Student: An arginine on one of the target's loops stands out at this site, beside a hydrophobic stretch of helix. The target is a glutathione S-transferase from unclassified Betaproteobacteria: MIDCYAWKTGNGRKAILMLAECGLPHRIIPIDLSKGEHKTPEYTKINPNQVIPAIIDHDVPGGPLTLFESGAILLYLADKSGKLLPAGARERGTCYQWMFWHSATFVPGVIALHLMAQGRIPREPAQEQAARARARVLYGMLETRLAGSVYLAGNDYCVADVMMAPMLTRRAWHGIDLADFPAVKRWYDAIVARPAAAEAFSDKPLK

The starting minibinder is: SDPDERFVRDLMSAVNSGKLSESAAVMKLIDVMARGGGAERTRKIVDAVLSSVDPTDRKQKKRAEFLVDIIREAMSEA

Folding the sequences together gives this model.
């Protein structure tokens, strides 16, 4: 049994999608960010960064394993399930490249736009316009890759795609219309159409 | 002295004096963190923000806590 602490943010949707794809026994435990549930002493013991997602896997030799960091969670689940982790060295290396690009380049490049859209920082026009220009460069990098590849790491859907696709639910905040990025659109629509994607890409609140 | 600590000290002084807006401060902090170093650098920057506060100034303390909250959410809620 895997407990998954999540909310329907870009990061939370990654874990929801991955668990549905893996077919592992799990439950989603909502952490309502608007109620500050991520900052309670109870949740802080699970993730000291006070962010989602996090998991507790109760089915591990030696006792329960607690993990945070969405990329680490996704890789852990891929290994445990034997699903969505490329076997070949080329595809595996490319998979890791795009996962780290997501965390180290994409997220920092768009996060100020999320904060502006959420009202957490002011929407100053010059700063918003510069951040949107940066976001457009990042989507262009995705477009270039996906114009030459079915999925991020090659011909097969893998954990890199699971990590990246949920962030595109926030594309309006990034100032992006996927019609401008046809390879990204084809790729995103294919992932959203997967039966396992239904909960992760739904706007329905978590219970 | 540590360049990140000096950067944060100067940044917090500018925000506390009104010379820099909170949104500009957040974008500068995110930019510095995006240059690498991951979770360890983020923790160092958070510690520097919290240690830059005059403990008797409620406004500075509230602002520092706000910036830390924003940074933590930004690095995980993307």
């Amino acid at each position: 049994m895997i407990d998954c602490y999540a909310w329907k943010t870009g990061n939370g949707r990654k874990a929801i999608l991955m668990l549905a794809e893996c077919g592992l026994p799990h439950r989603i435990i909502p952490i309502d960010l608007s109620k500050g549930e991520h900052k309670t002493p109870e949740y802080t013991k699970i993730n000291p960064n006070q962010v989602i997602p996090a998991i507790i896997d109760h089915d591990v030799p030696g006792g329960p394993l607690t993990l945070f960091e969405s990329g680490a969670i996704l890789l852990y689940l891929a290994d445990k399930s034997g699903k969505l982790l490329p076997a070949g060295a080329r595809e595996r290396g490319t998979c890791y490249q795009w996962m780290f690009w997501h965390s180290a380049t994409f997220v920092p490049g768009v996060i100020a736009l999320h904060l502006m859209a959420q009202g957490r920082i002011p929407r100053e026009p010059a700063q918003e316009q510069a951040a949107r220009a940066r976001a457009r460069v990042l989507y262009g990098m995705l477009e270039t890759r996906l114009a030459g590849s079915v999925y991020l790491a090659g011909n097969d859907y893998c954990v890199a795609d699971v990590m990246m696709a949920p962030m595109l639910t926030r594309r309006a905040w990034h100032g992006i219309d996927l019609a401008d990025f046809p390879a990204v659109k084809r790729w995103y629509d294919a992932i959203v159409a997967r039966p396992a994607a239904a909960e992760a890409f739904s706007d329905k609140p978590l219970k | 002295s540590d360049p990140d600590e000096r950067f944060v000290r100067d940044l917090m002084s500018a925000v506390n004096s009104g010379k820099l807006s909170e949104s500009a401060a957040v974008m500068k902090l995110i930019d510095v963190m995006a240059r690498g170093g991951g979770a360890e650098r983020t923790r160092k920057i958070v510690d520097a923000v919290l240690s830059s506060v005059d403990p008797t100034d409620r406004k500075q303390k509230k602002r520092a806590e706000f910036l830390v909250d924003i940074i933590r959410e930004a690095m995980s809620e993307a």

How do they meet?

Tutor: The structures and binding outcomes here are all predictions, with no affinity measurements behind them. That arginine, Arg120, forms a salt bridge with the binder's Glu73. Binder helices 2 and 4 cover the target's Pro108, Ile111, Leu115 and Ile121. This design is our first baseline.

Student: What do D69L and A74L do together in helix 4?

Tutor: They give a predicted loss. In the baseline, Asp69 pairs with the target's Lys39 and Ala74 rests on its Ile111; the mutant has no reliable placement. Leucine cannot form that salt bridge and needs more room than alanine, so either swap could be responsible.

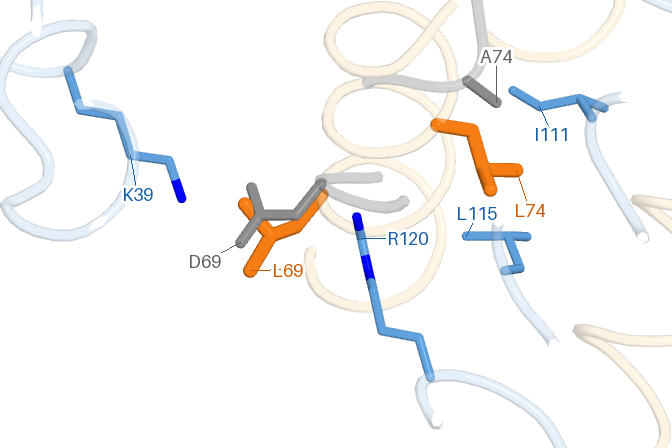
D69L and A74L near the target's Lys39, Ile111, Leu115 and Arg120, with old side chains gray, new ones orange and target residues blue. In every panel, a dashed line is a polar contact in that particular model; only those that persist from model to model count as bonds in the text.

Student: And F66K with S76A?

Tutor: Predicted binding is stronger, and this becomes the baseline. Position 66 only grazes the target's Arg120 before and after, while 76 stays against its Val51. Binder Ala24 also gains contact with the target's Gln127. Alanine favors helices and may suit a hydrophobic neighbor better than serine, though the swaps cannot be separated.

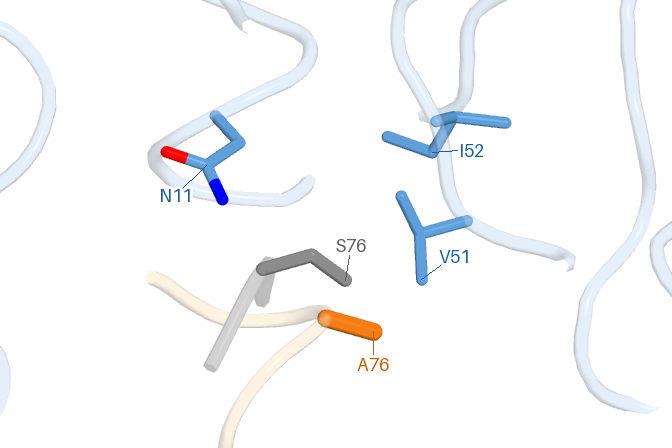
S76A beside the target's Asn11, Val51 and Ile52.

Student: What about P55E?

Tutor: The prediction is essentially unchanged, so Pro55 stays. Neither side chain at this helix 4 position keeps contact with the target.

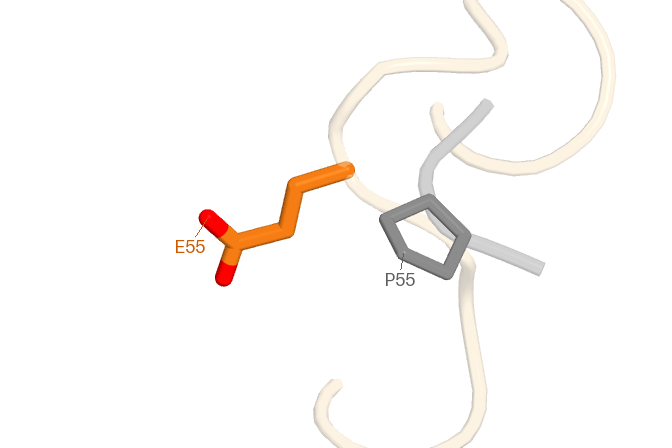
P55E, with no target residue close enough to show.

Student: What happens with A74L alone?

Tutor: The predicted effect is neutral, and Ala74 stays. Leucine still lies against the target's Ile111. Binder Glu77 gains a hydrogen bond to the target's Ser103 but approaches its like-charged Glu69, and Ile30 replaces Met27 against the target's Ala112. Since leucine is tolerated, D69L looks the likelier cause of the earlier loss, although the baseline has changed.

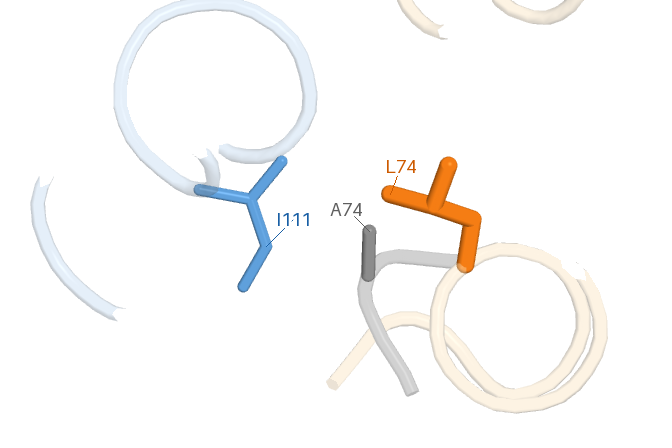
A74L at the target's Ile111, with the old binder laid onto the new pose.

Student: How about I30T, E77Y and A78R?

Tutor: The modelled interface deteriorates, and no dependable pose emerges. In the baseline, Ile30 in helix 2 covers the target's Pro108 and Ile111, Glu77's backbone hydrogen-bonds to its Asn11, and the terminal Ala78 touches its Val107. Threonine may be too small and polar for that patch, or the bulkier tail may not fit.

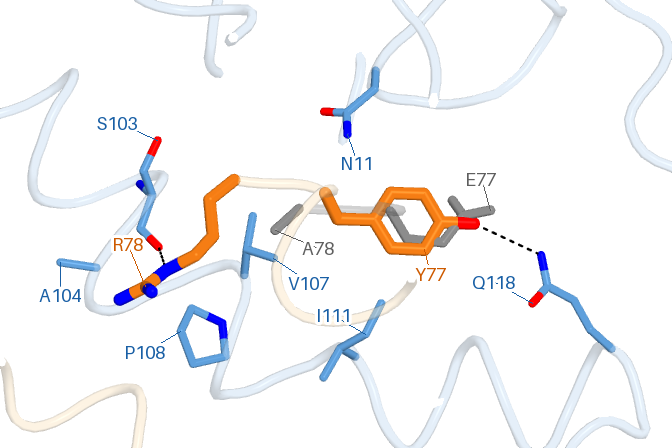
A78R and E77Y amid target residues including Asn11, Val107, Pro108 and Ile111.

Student: And A24S with M27Y, in helix 2?

Tutor: That is a large predicted loss. Ala24 normally touches the target's Gln127, and Met27 fits among its Ala112, Gln127 and Ala131. The mutant cannot be placed with confidence. A rigid aromatic ring may fit poorly where flexible methionine does well, but the serine could also contribute.

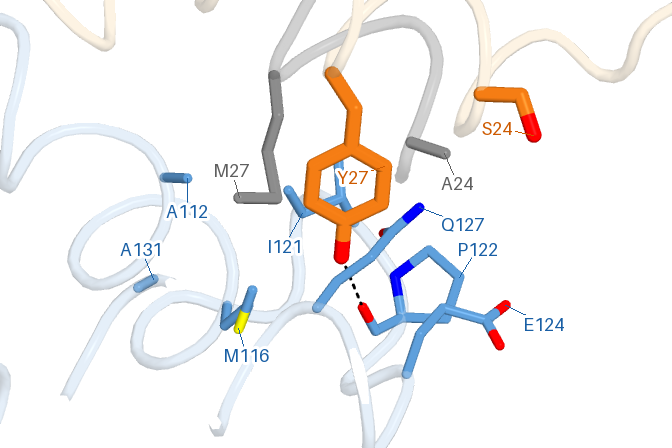
M27Y and A24S near the target's Ala112, Glu124, Gln127 and Ala131.

Student: What comes of K66E, L67F and A76S?

Tutor: Predicted binding is weaker, even though Glu66 forms a salt bridge with the target's Arg120. Position 67 stays off the target, and Ser76 still touches its Val51. Binder Ser23 trades its hydrogen bond to the target's Pro122 backbone for one to Glu124, and Ala24 leaves Gln127. The result fits a preference for alanine at 76 without isolating it.

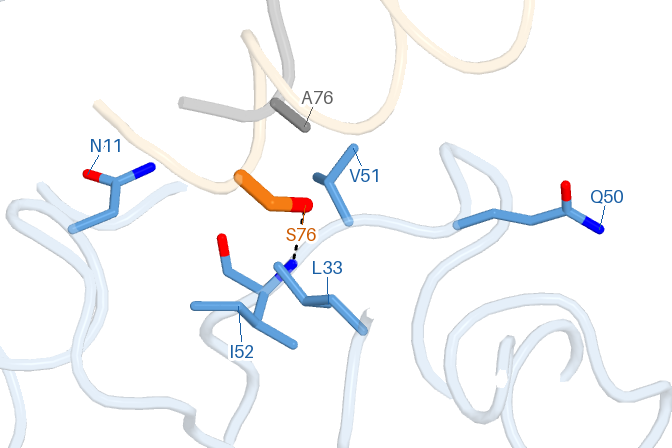
A76S with the target's Asn11, Leu33, Gln50, Val51 and Ile52.

Student: Suppose the swaps are I70M, E77N and A78W?

Tutor: The predicted effect is strongly negative, with no trustworthy pose. The baseline's Ile70 sits against the target's Leu115, Arg120 and Ile121, while its tail meets Asn11 and Val107. Methionine may disturb that packing, or tryptophan may overcrowd the tail; the asparagine's part is unknown.

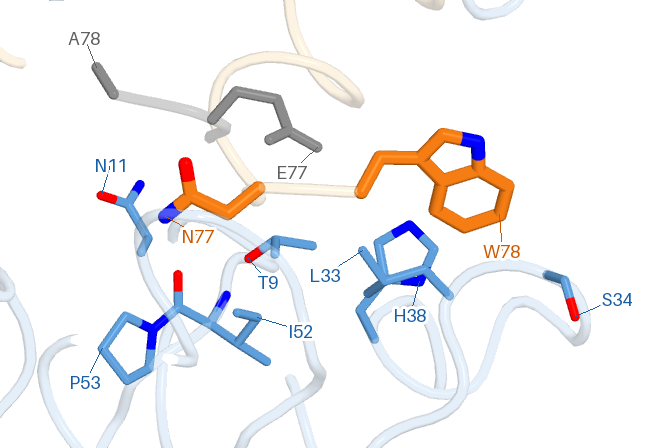
A78W and E77N near the target's Thr9, Asn11, Leu33 and Ile52, with the mutant laid onto the earlier pose.

Student: What about P3E, R41T, Q60L and K62A?

Tutor: They bring a predicted gain and are carried forward. None of these positions, in helices 1, 3 and 4, holds a target contact before or after. Binder Asp69 does gain a salt bridge with the target's Arg120. The swaps make the binder more negative, which might suit that arginine, but this is only an inference.

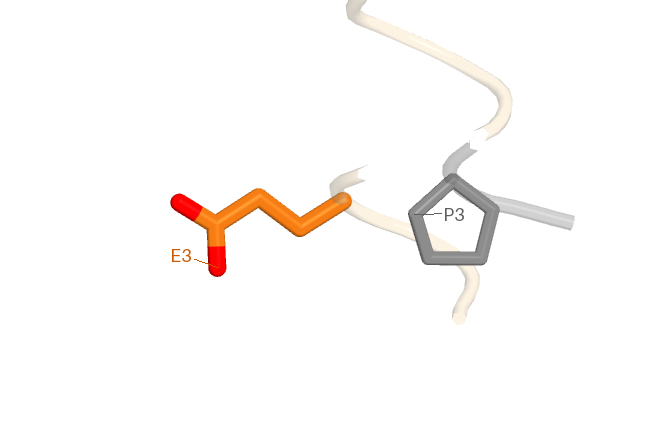
P3E, with no target residue within drawing range.

Student: And S21N, E22L, I70E and E73W?

Tutor: Predicted binding is about level, so the baseline stands, although the pose shifts. Asn21 hydrogen-bonds to the target's Gln127, whereas serine bonded to Glu124. Leu22 settles on its Ile121 and Pro122, where glutamate only brushed the proline. Glu70 gives up isoleucine's contact with Leu115 and takes over the Arg120 salt bridge from position 73. Trp73 spreads across the target's Leu33, Leu115, Gln118 and Arg120, hydrogen-bonding to Gln118. Meanwhile binder Asp69 loses its salt bridges, so gains and losses may cancel.

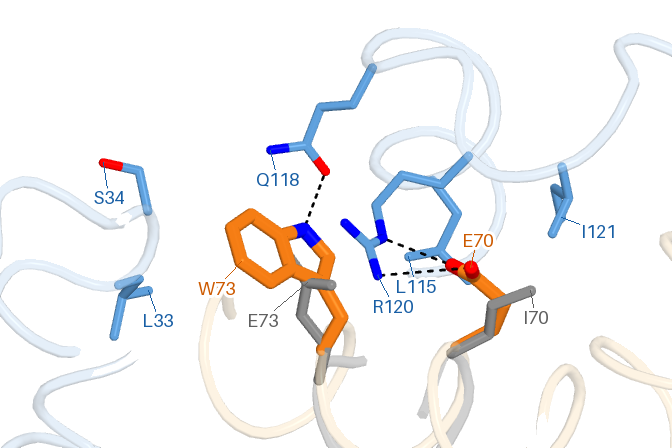
E73W and I70E near the target's Leu33, Leu115, Gln118, Arg120 and Ile121, with the old binder laid onto the new pose.

Student: What does N16D do in helix 1?

Tutor: Its predicted effect is negative. Neither residue has a lasting target contact, yet binder Asp69 loses the target's Arg120, and Glu77 no longer rests against its Asn11. The contacts do not reveal why, but added negative charge evidently does not always help.

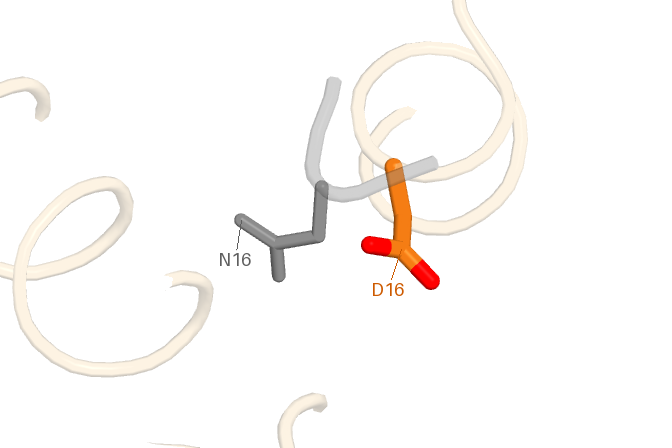
N16D, with no target residue near enough to draw.

Student: How do R35N, V49A and S51D fare?

Tutor: The modelled interface improves, giving a new baseline. These positions, in helix 2, helix 3 and a loop, stay clear of the target, but the pose moves. Binder Ile30 takes the target's Ala112 from Met27, Ala74 reaches its Leu115, and Met75's backbone hydrogen-bonds to its Asn11. Asp69 loses its bridges to Lys39 and Arg120, so those appear dispensable in this pose. How the swaps cause the shift is unclear.

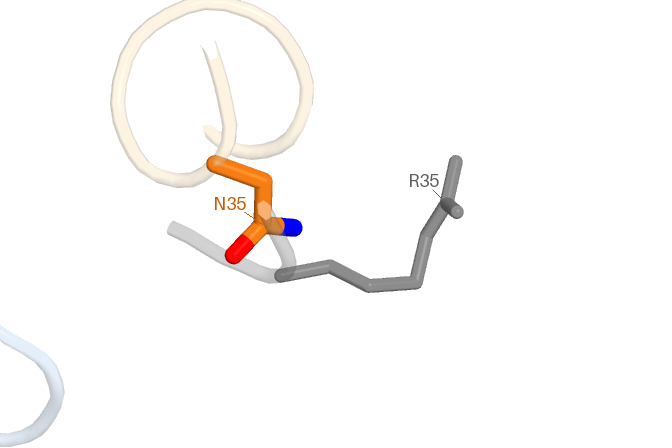
R35N, with no target residue close enough to appear.

Student: What about V26M with A78L?

Tutor: Predicted binding is far weaker, and no convincing pose remains. In the baseline, Val26 touches the target's Ile121, and Ala78 nestles against its Met167 while its backbone hydrogen-bonds to Gly10 and Arg170. A larger side chain could pry those bonds apart, though Met26 might instead crowd Ile121.

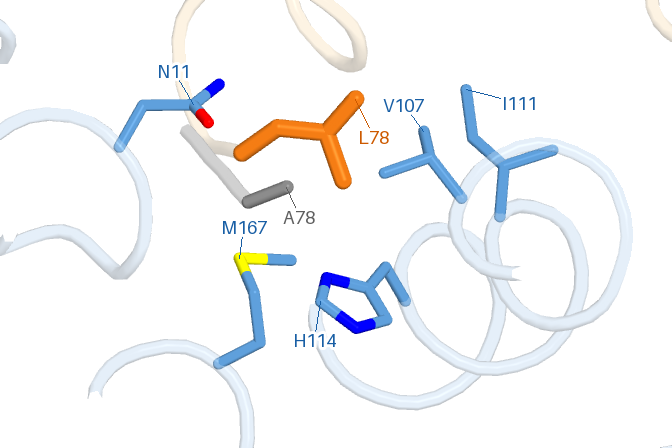
A78L among the target's Asn11, Val107, Ile111, His114 and Met167.

Student: And E40D?

Tutor: The prediction hardly moves, and Glu40 stays. The swap preserves the charge at a helix 3 position that makes no steady target contact either way.

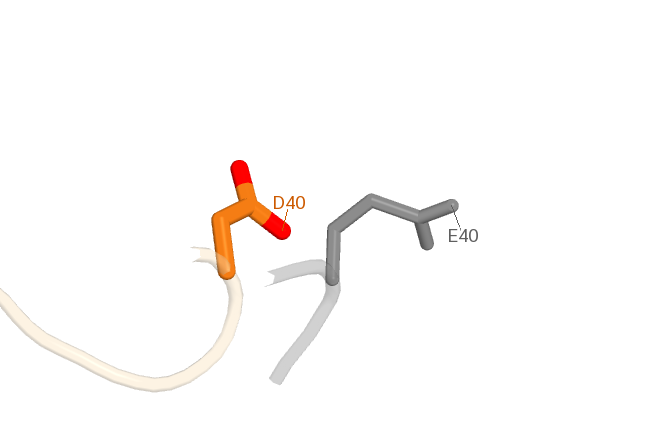
E40D, with no target residue in range to draw.

Student: What does L67Y give?

Tutor: A predicted gain, and it joins the baseline. Neither leucine nor tyrosine here maintains contact with the target, but binder Met27 regains the target's Ala112. Tyrosine may adjust how the binder's helices sit together; the contacts alone do not establish that.

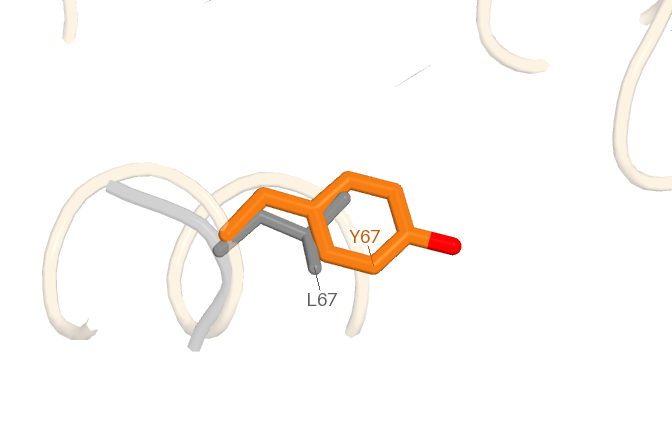
L67Y, with no target residue close enough to include.

Student: Which design is best overall?

Tutor: That last mutant, with a confidently modelled interface and much stronger predicted binding than the start. It carries P3E, R35N, R41T, V49A, S51D, Q60L, K62A, F66K, L67Y and S76A: SDEDERFVRDLMSAVNSGKLSESAAVMKLIDVMANGGGAETTRKIVDAALDSVDPTDRKLKARAEKYVDIIREAMAEA

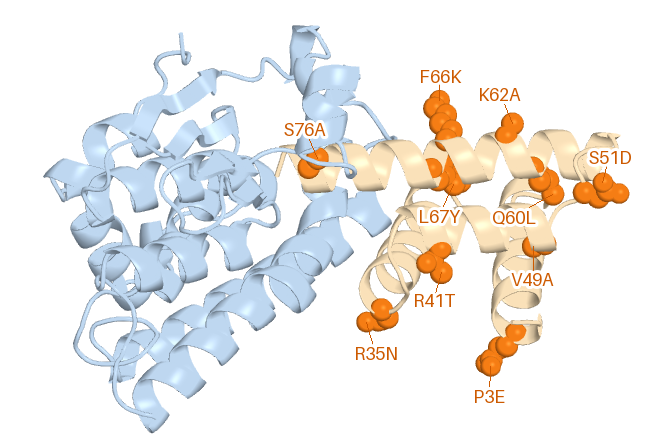
The final complex, with the target pale blue, the binder pale orange and side chains that differ from the start as orange spheres.

Student: So what does this target want from a binder?

Tutor: The predictions favor a hydrophobic center: binder Val26, Met27, Ile30, Ile70, Ala74 and Met75 over the target's Pro108, Ile111, Ala112, Leu115 and Ile121. Polar partners surround it. Binder Glu73 pairs with the target's Lys39 and Arg120, Asp31 pairs with Arg134, and Ser21 and Ser23 hydrogen-bond to Glu124 and the Pro122 backbone.

They also favor alanine at binder positions 24, 76 and 78, with the tail's backbone bonding to the target's Gly10, Asn11 and Arg170. Bulk at 78, tyrosine at 27 and threonine at 30 look best avoided, though each appears only alongside other swaps. An extra salt bridge guarantees no predicted gain, and positions away from the target deserve attention, since most retained swaps lie there.